Side-chain edits in a minibinder against a cupin domain-containing protein

The target was a cupin domain-containing protein from Pseudomonadota.

Target sequence: MLKQVRRIVTANDANGKSEVLLDGIADHTITVLTELWQTPAGKHDHNSPEDLARRSHGIEPPPGGTIFRFFQIAPESGSAHLSREERQQAAHDWFAAMGSAHLQPDTSRHETMHRSPTTDYIVLLSGQITLVLDKEERDLKPFDVVIQRGTNHAWVNRGTEDALLMSVLVDAEHEV

Starting binder sequence: GNKEFAEEIYERLDGGYVSVEYESEEEAKAAKKATEKELKKLNPKLKVFAVRAAGEFFLLVFR

Predicted structure:
Amino acid sequence: MLKQVRRIVTANDANGKSEVLLDGIADHTITVLTELWQTPAGKHDHNSPEDLARRSHGIEPPPGGTIFRFFQIAPESGSAHLSREERQQAAHDWFAAMGSAHLQPDTSRHETMHRSPTTDYIVLLSGQITLVLDKEERDLKPFDVVIQRGTNHAWVNRGTEDALLMSVLVDAEHEV
Amino acid sequence: GNKEFAEEIYERLDGGYVSVEYESEEEAKAAKKATEKELKKLNPKLKVFAVRAAGEFFLLVFR
């Protein structure tokens, strides 16, 4: 069950006065992702009533833009009954469904290893997580921060409860 | 029925995608089989998947 996240989005009214555009439980979820917002390259339209979280699809932000989401990683022990081949197939299918098969150039160290041409600001909010890189690992505690600079990585939960992370991905490939 | 469910999914796709959670792989796969033909009659370019994530199973539909 995904953590329910209250999301408040503000806007300016016709007279330039601040108001609340949206206030509710974020309901734009894709499997383990809770999509919170995205921004385009260049000019932002702060007067539009559109909920830009509904444009989110896949892992990568729009070209030249950003994407803001929470994601959850379940304990690895919950998949201990699966063979390595079954875990590899499940991960492959998930990334393919997300339009992100091209983001998995090397899964030799873990079936969920992936990289994107983005700079990611990531915070662990609850639980525990291990950041797995090609050459090393780091265990995180709540409020530890990762700046993910386009590197191949996996998020592995070796604990007993879901890990909750927030992330902002900034496109690092496209010129604005 | 299957047609009614597919139409509900299609209306929700106005936001770009739909994700529906199931407790079993069998249910998610059955939902995919039951709805894919009806969804593709409405828009043949829709992509329909049954996937596993975080110990749960999902029907995903994308424009």
């Amino acid at each position: 069950m995904l953590k329910q996240v209250r999301r408040i989005v503000t806007a300016n009214d016709a007279n330039g006065k601040s108001e609340v555009l949206l206030d509710g439980i974020a309901d734009h979820t894709i499997t383990v992702l809770t999509e919170l917002w995205q921004t385009p390259a260049g000019k932002h339209d702060h007067n539009s009533p559109e909920d830009l979280a509904r444009r989110s699809h896949g892992i990568e932000p729009p070209p030249g833009g950003t994407i803001f989401r929470f994601f959850q990683i379940a304990p690895e022990s919950g998949s201990a009954h699966l063979s390595r081949e079954e875990r590899q197939q499940a991960a492959h299918d998930w990334f393919a469904a997300m339009g992100s098969a091209h983001l998995q150039p090397d899964t030799s160290r873990h079936e969920t290893m992936h990289r994107s041409p983005t700079t990611d600001y990531i915070v662990l909010l609850s639980g525990q997580i291990t950041l797995v890189l090609d050459k090393e690992e780091r265990d995180l505690k709540p409020f530890d921060v990762v700046i993910q600079r386009g590197t191949n990585h996996a998020w592995v939960n070796r604990g007993t409860e879901d890990a909750l992370l927030m992330s902002v991905l900034v496109d690092a490939e496209h010129e604005v | 029925g299957n047609k009614e469910f597919a139409e509900e999914i299609y209306e929700r796709l106005d936001g770009g995608y739909v994700s529906v959670e199931y407790e079993s792989e069998e249910e998610a796969k059955a939902a995919k089989k039951a709805t894919e033909k009806e969804l593709k009659k409405l828009n043949p370019k829709l992509k329909v998947f049954a996937v596993r994530a975080a110990g749960e199973f999902f029907l995903l539909v994308f424009r």

All structures here were predicted, and each binding outcome was computed from the modelled interface rather than measured.

The first trial was Ser19→Phe, in the binder's first strand, where the serine made a hydrogen bond to the backbone of target Thr31. After this edit, the binder was predicted to bind far more loosely. The variant could not be placed reliably on the target, so there were no new contacts to read. A residue that sits so near the target's backbone probably has little room to grow, and a phenyl ring may have held the chains apart. The starting design remained the parent sequence, meaning the best design so far and the one to which the next edit was applied.

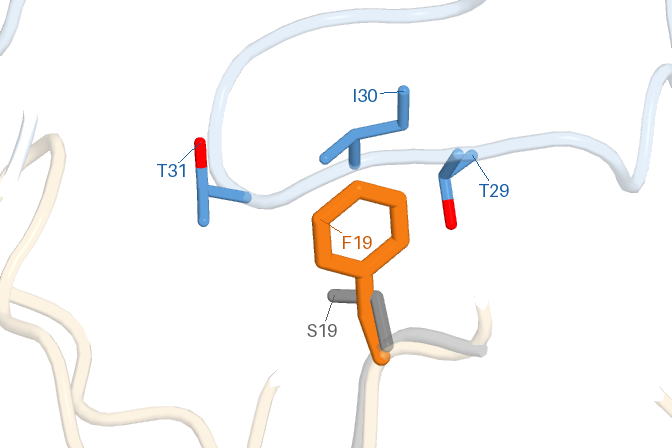
Ser19→Phe laid onto the earlier design's pose, with the old side chain in gray, the new one in orange and target Thr29, Ile30 and Thr31 in blue. In every panel, a dashed line is a polar contact in that particular model; a bond that most other predictions lack is treated as absent in the text.

Next came Phe49→Arg in the binder's second strand, replacing a ring that rested against target Ala97. Put simply, the modelled binder stuck to the target about as before. The arginine found no lasting partner, but elsewhere binder Asp14 formed a salt bridge with target Arg54, and binder Glu21 and Ala53 met target Met1 and Val32, respectively. Either the ring contributed little or those gains offset its loss. The edit was not kept.

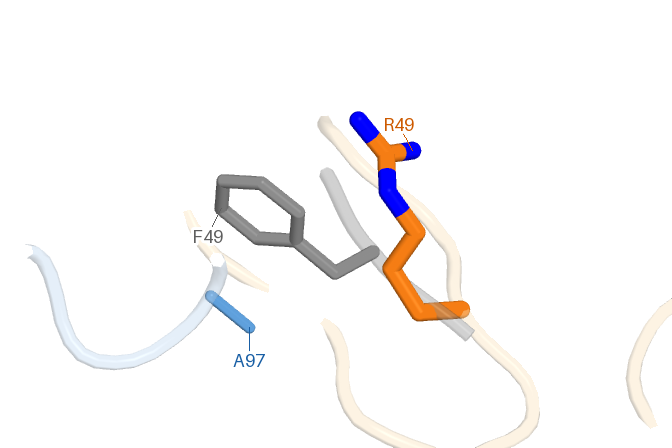
Phe49→Arg on the binder, shown with target Ala97.

Leu60→Tyr changed a residue in the binder's third strand that lay against target Thr31. Predicted affinity following this edit turned out lower, and the parent sequence stayed as it was. No dependable bound arrangement emerged for the variant. My guess is that the longer, rigid tyrosine fitted poorly in a space that suited leucine, although there were no contacts to confirm it.

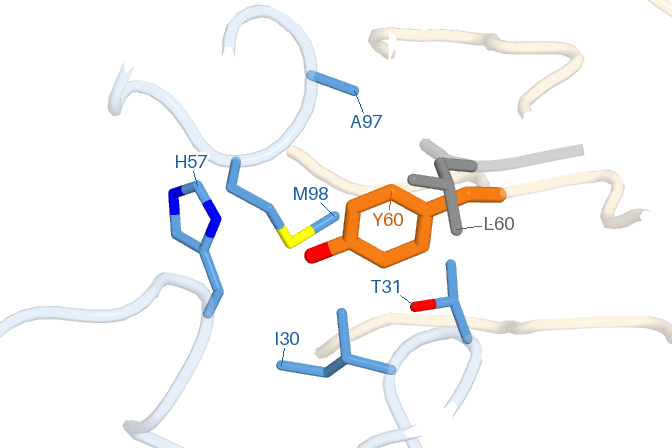
Leu60→Tyr, with target Ile30, Thr31, His57, Ala97 and Met98.

Lys47→Asn involved a second-strand binder residue with no consistent contact on the target. The short version: likely no change in predicted binding. The asparagine did not engage the target either, though binder Ser19 now leaned on target Thr31, and binder Ala53 on target Val32 and Trp94. Neither length nor positive charge seemed to matter much at this position, and the lysine stayed.

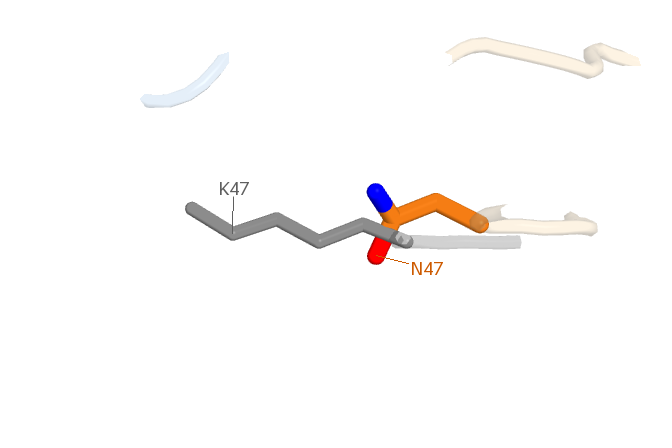
Lys47→Asn, with no target residue near enough to be drawn.

Further along that strand, Arg52→Met replaced a side chain that lay across target Leu82 and Ala90. After the swap, the binder was expected to bind much as before. Methionine kept both partners, while binder Glu21 gained a hydrogen bond to the backbone of target Met1 and binder Ala53 settled against target Val32 and Trp94. This suggested that the arginine worked mainly through its hydrocarbon stem, which methionine can imitate without the charge. The edit was not carried forward.

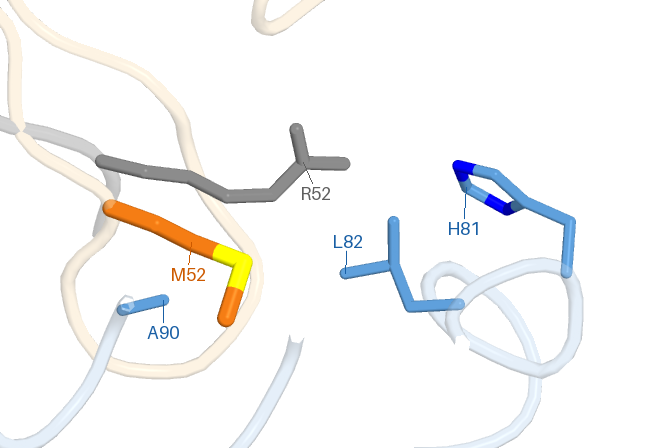
Arg52→Met beside target His81, Leu82 and Ala90.

Its neighbor on the binder was tried with Ala53→Gln. The alanine only grazed target Thr31, Val32 and Trp94. Put simply, the edit made the binder stick far less tightly in the prediction. The way this variant docked was uncertain, so any explanation is tentative. A polar amide pushed toward valine and tryptophan may have had to shed water without finding hydrogen bonds in return. The parent sequence kept its alanine.

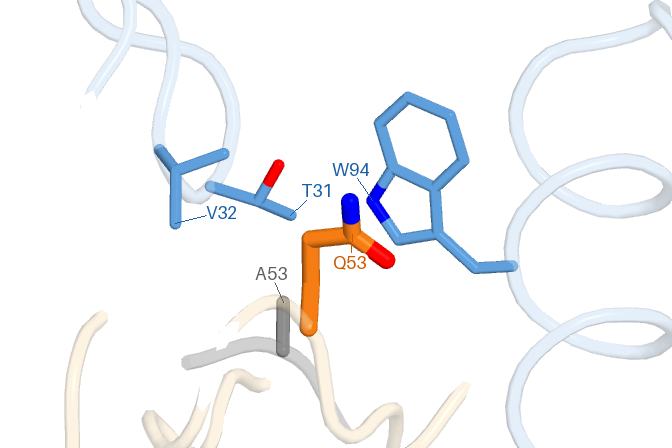
Ala53→Gln, shown with target Thr31, Val32 and Trp94.

Phe58→Val exchanged a third-strand ring that pressed against target Thr31 for a short, branched side chain. Computed affinity turned out much lower, and the edit was dropped. The prediction gave no trustworthy placement of the binder. Valine is hydrophobic and generally comfortable in a strand, so the likelier problem was the loss of the ring's reach and flat surface.

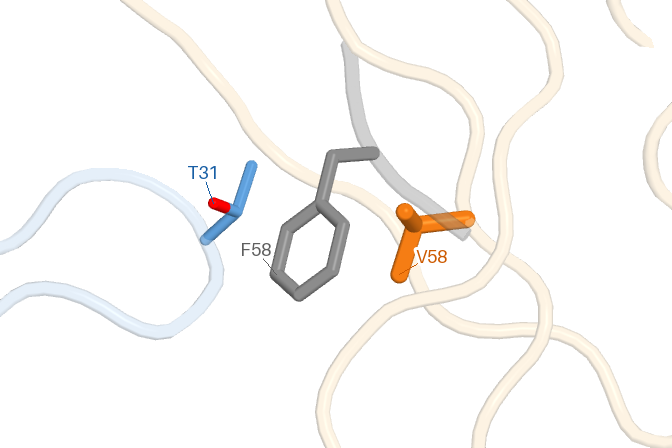
Phe58→Val next to target Thr31.

Phe49→Trp returned to the binder ring that rested on target Ala97. The short version for this edit: no real change in expected binding. Tryptophan spread over Asp93, Ala96 and Ala97 on a target helix, while binder Arg52 reached target Ser79 and binder Ala54 reached target Val32. The broader contact brought no clear benefit. Taken with the arginine result, that pointed to a tolerant position, and Phe49 was retained.

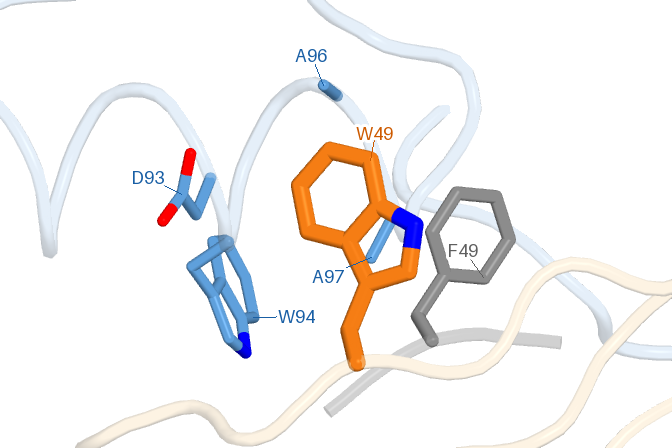
Phe49→Trp alongside target Asp93, Trp94, Ala96 and Ala97.

In the binder's first strand, Tyr17→Glu replaced a residue that hydrogen-bonded to the backbone of target His28 and nestled against target His28, Ile30 and Ser56. After this edit, the binder was predicted to hold on more loosely. Its position on the target was too uncertain to assign contacts. Glutamate probably could not stand in for a broad aromatic face, and its charge would be costly to bury beside an isoleucine. The tyrosine stayed.

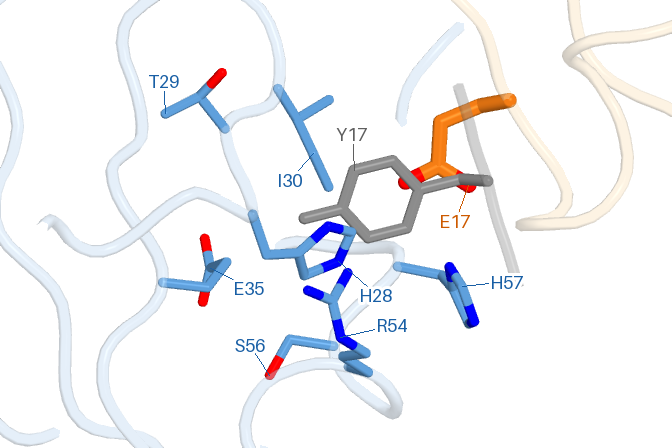
Tyr17→Glu among target residues including His28, Ile30, Ser56 and His57.

Glu56→Tyr changed a third-strand binder residue that had no regular partner on the target. Put simply, the modelled binder stuck far more tightly. The tyrosine lay against target Leu2, Val32, Gln72, Ile73 and Ala74, and hydrogen-bonded to target Gln72 and Asp162. Binder Glu21 also gained contact with target Met1 and a hydrogen bond to the backbone of target Leu2, and binder Ala53 met target Trp94.

Tyrosine seemed well matched to this mixed site, offering a ring to the nonpolar side chains and a hydroxyl to the polar ones. Removing a negative charge from the vicinity of target Asp162 may have helped too. This variant became the parent sequence.

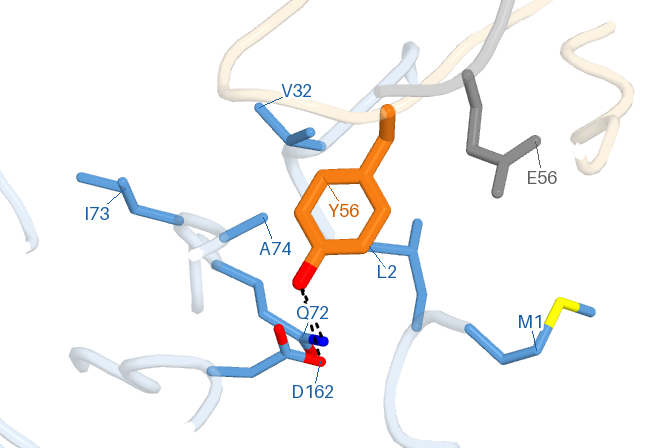
Glu56→Tyr, with target Met1, Leu2, Val32, Gln72, Ile73, Ala74 and Asp162.

Tyr56→Ser then edited that same tyrosine, with its contacts around target Leu2, Val32 and Ile73 and its hydrogen bonds to target Gln72 and Asp162. Predicted affinity following the edit turned out far lower. Serine had no stable hold on the target. Binder Glu21 lost its links to target Met1 and Leu2, and binder Phe58 lost target Leu2, although binder Tyr17 picked up target His28. A hydroxyl apparently achieved little without a ring to fill the site and carry it to its partners. Tyr56 stayed in the parent sequence.

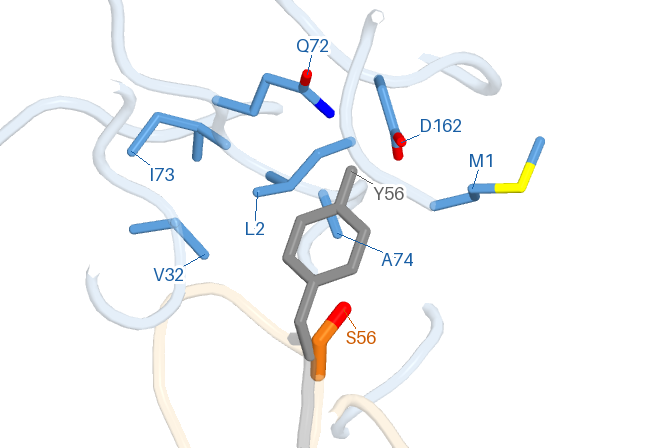
Tyr56→Ser among target residues including Leu2, Val32, Gln72 and Asp162.

Phe62→Arg came at the far end of the binder's third strand. The ring had touched target His57 in the starting design, but in the parent sequence it rested on target Ala97. The short version: likely better binding, going by the prediction. Arginine hydrogen-bonded to the backbone of target Ala97, and binder Leu60 now leaned on that same alanine. Target Ala97 lay near the end of a helix, where backbone carbonyls often lack partners, so a long, positively charged hydrogen-bond donor plausibly suited the spot. Arg62 joined Tyr56 in the parent sequence.

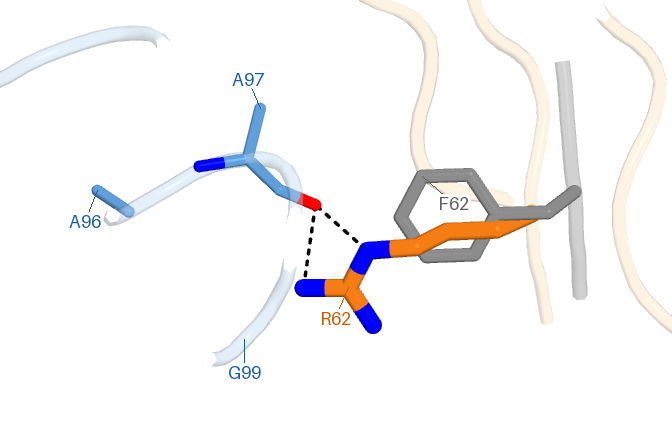
Phe62→Arg near target Ala96, Ala97 and Gly99.

Ala53→Met revisited the second-strand alanine, which by now sat against target Trp94. After this edit, the binder was expected to bind about as before. Methionine reached target Val32, Trp94, Phe95 and Thr112, and the backbone of binder Arg12 hydrogen-bonded to target Arg54, but binder Ala54 lost touch with target Val32. Since methionine is roughly as large as glutamine, polarity looked a better explanation than size for the earlier result here. The two edits were made on different parent sequences, however, so the comparison was imperfect. Alanine was retained.

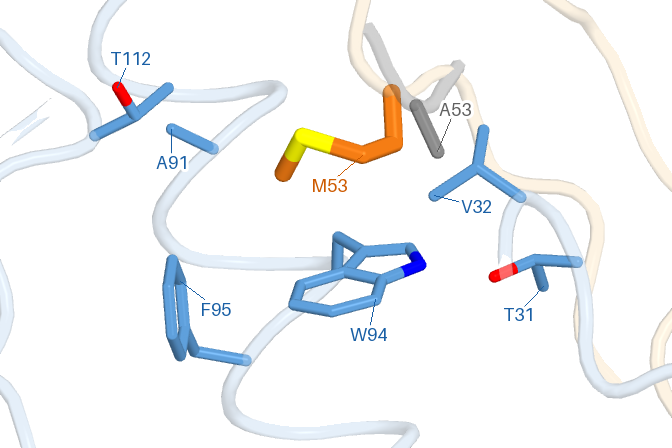
Ala53→Met, with target Thr31, Val32, Ala91, Trp94, Phe95 and Thr112.

Phe58→His swapped the binder ring that now touched target Leu2, Thr31 and Val32 for a smaller, more polar one. Put simply, the binder was predicted to stick about as well as before. Histidine kept only Thr31 of those partners, adding a hydrogen bond to its backbone. New hydrogen bonds also joined the backbone of binder Arg12 to target Arg54, and binder Tyr17 to the backbone of target Met98, while binder Ala53 met target Thr31. A flat ring may be what this position needed, which would fit the valine result, though that came from an earlier parent sequence. The edit was not adopted.

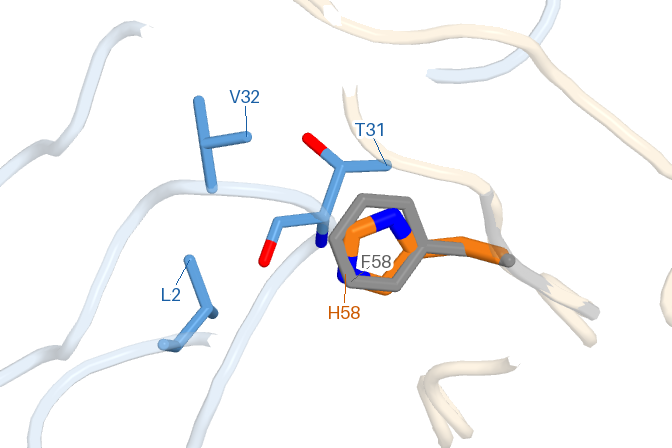
Phe58→His beside target Leu2, Thr31 and Val32.

Glu21→Ile altered a first-strand binder residue that touched target Met1 and hydrogen-bonded to the backbone of target Leu2. Computed affinity turned out essentially unchanged. Isoleucine lay against both target residues without the hydrogen bond, and binder Ser19 lost its contact with target Ile30. It looked like an even trade of polar for nonpolar contact, and the parent sequence kept Glu21.

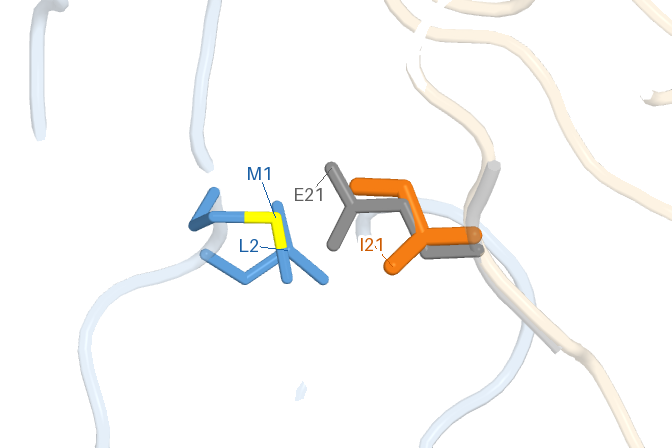
Glu21→Ile, shown with target Met1 and Leu2.

Gly15→Thr added a side chain in a binder loop that only skimmed target His28, Arg54 and Ser56. The short version here: likely no change in modelled binding. Threonine made similarly faint contact, with target Arg54 and His57. The position probably sat too far toward the rim of the interface for a small side chain to matter, and the glycine remained.

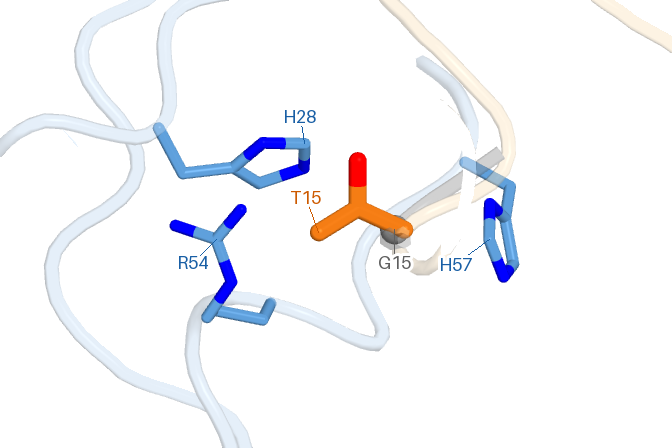
Gly15→Thr near target His28, Arg54 and His57.

Ser19→Glu went back to the first-strand serine, which rested on target Ile30 and hydrogen-bonded to the backbone of target Thr31. After this edit, the binder was predicted to bind far more loosely. Glutamate preserved both interactions, and also touched and hydrogen-bonded to target Thr29. However, binder Asp14 lost its salt bridge with target Arg54, and binder Tyr17 lost both its contact with target His57 and its hydrogen bond to that residue's backbone. As with phenylalanine, the side chain may simply have been too large, here shifting the binder enough to undo nearby interactions. The edit was discarded.

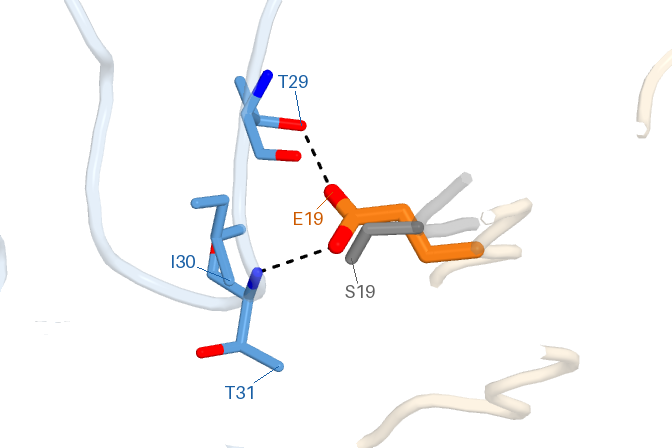
Ser19→Glu alongside target Thr29, Ile30 and Thr31.

The best design of the series carried Glu56→Tyr and Phe62→Arg. It had a confidently modelled interface and was predicted to bind far better than the starting design.

Final binder sequence: GNKEFAEEIYERLDGGYVSVEYESEEEAKAAKKATEKELKKLNPKLKVFAVRAAGYFFLLVRR

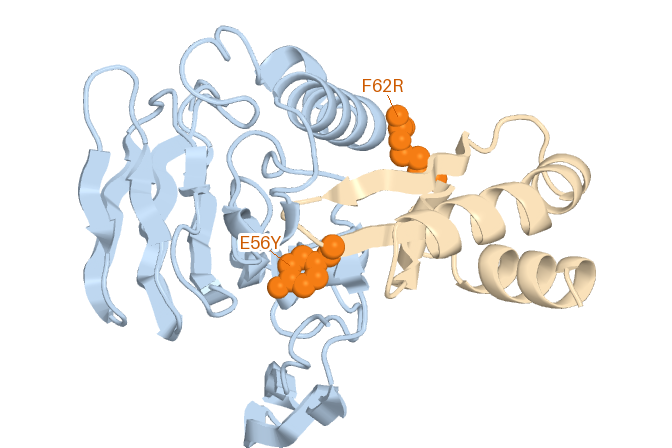
The whole final complex, with the target in pale blue, the binder in pale orange and the side chains from Glu56→Tyr and Phe62→Arg as orange spheres.

For this target, the predictions favored a binder that engaged through its strands. The largest gain came from tyrosine at binder position 56, lying among target Leu2, Val32 and Ile73 and hydrogen-bonding to target Gln72 and Asp162. Arginine at binder position 62, reaching the backbone of target Ala97, added to it. The predictions also favored keeping the binder's aromatic Tyr17 against target Ile30 and His57, its small Ser19 by the backbone of target Thr31, a ring such as phenylalanine or histidine at position 58, and leucine at position 60. Binder position 53, facing target Trp94, appeared to prefer a nonpolar side chain, either alanine or methionine.

Binder positions 15, 21, 47, 49 and 52 tolerated the replacements tried, and extra contacts alone did not ensure better predicted binding. On the binder, the predictions argued against large side chains at 19, glutamate at 17, glutamine at 53, glutamate or serine at 56, valine at 58 and tyrosine at 60.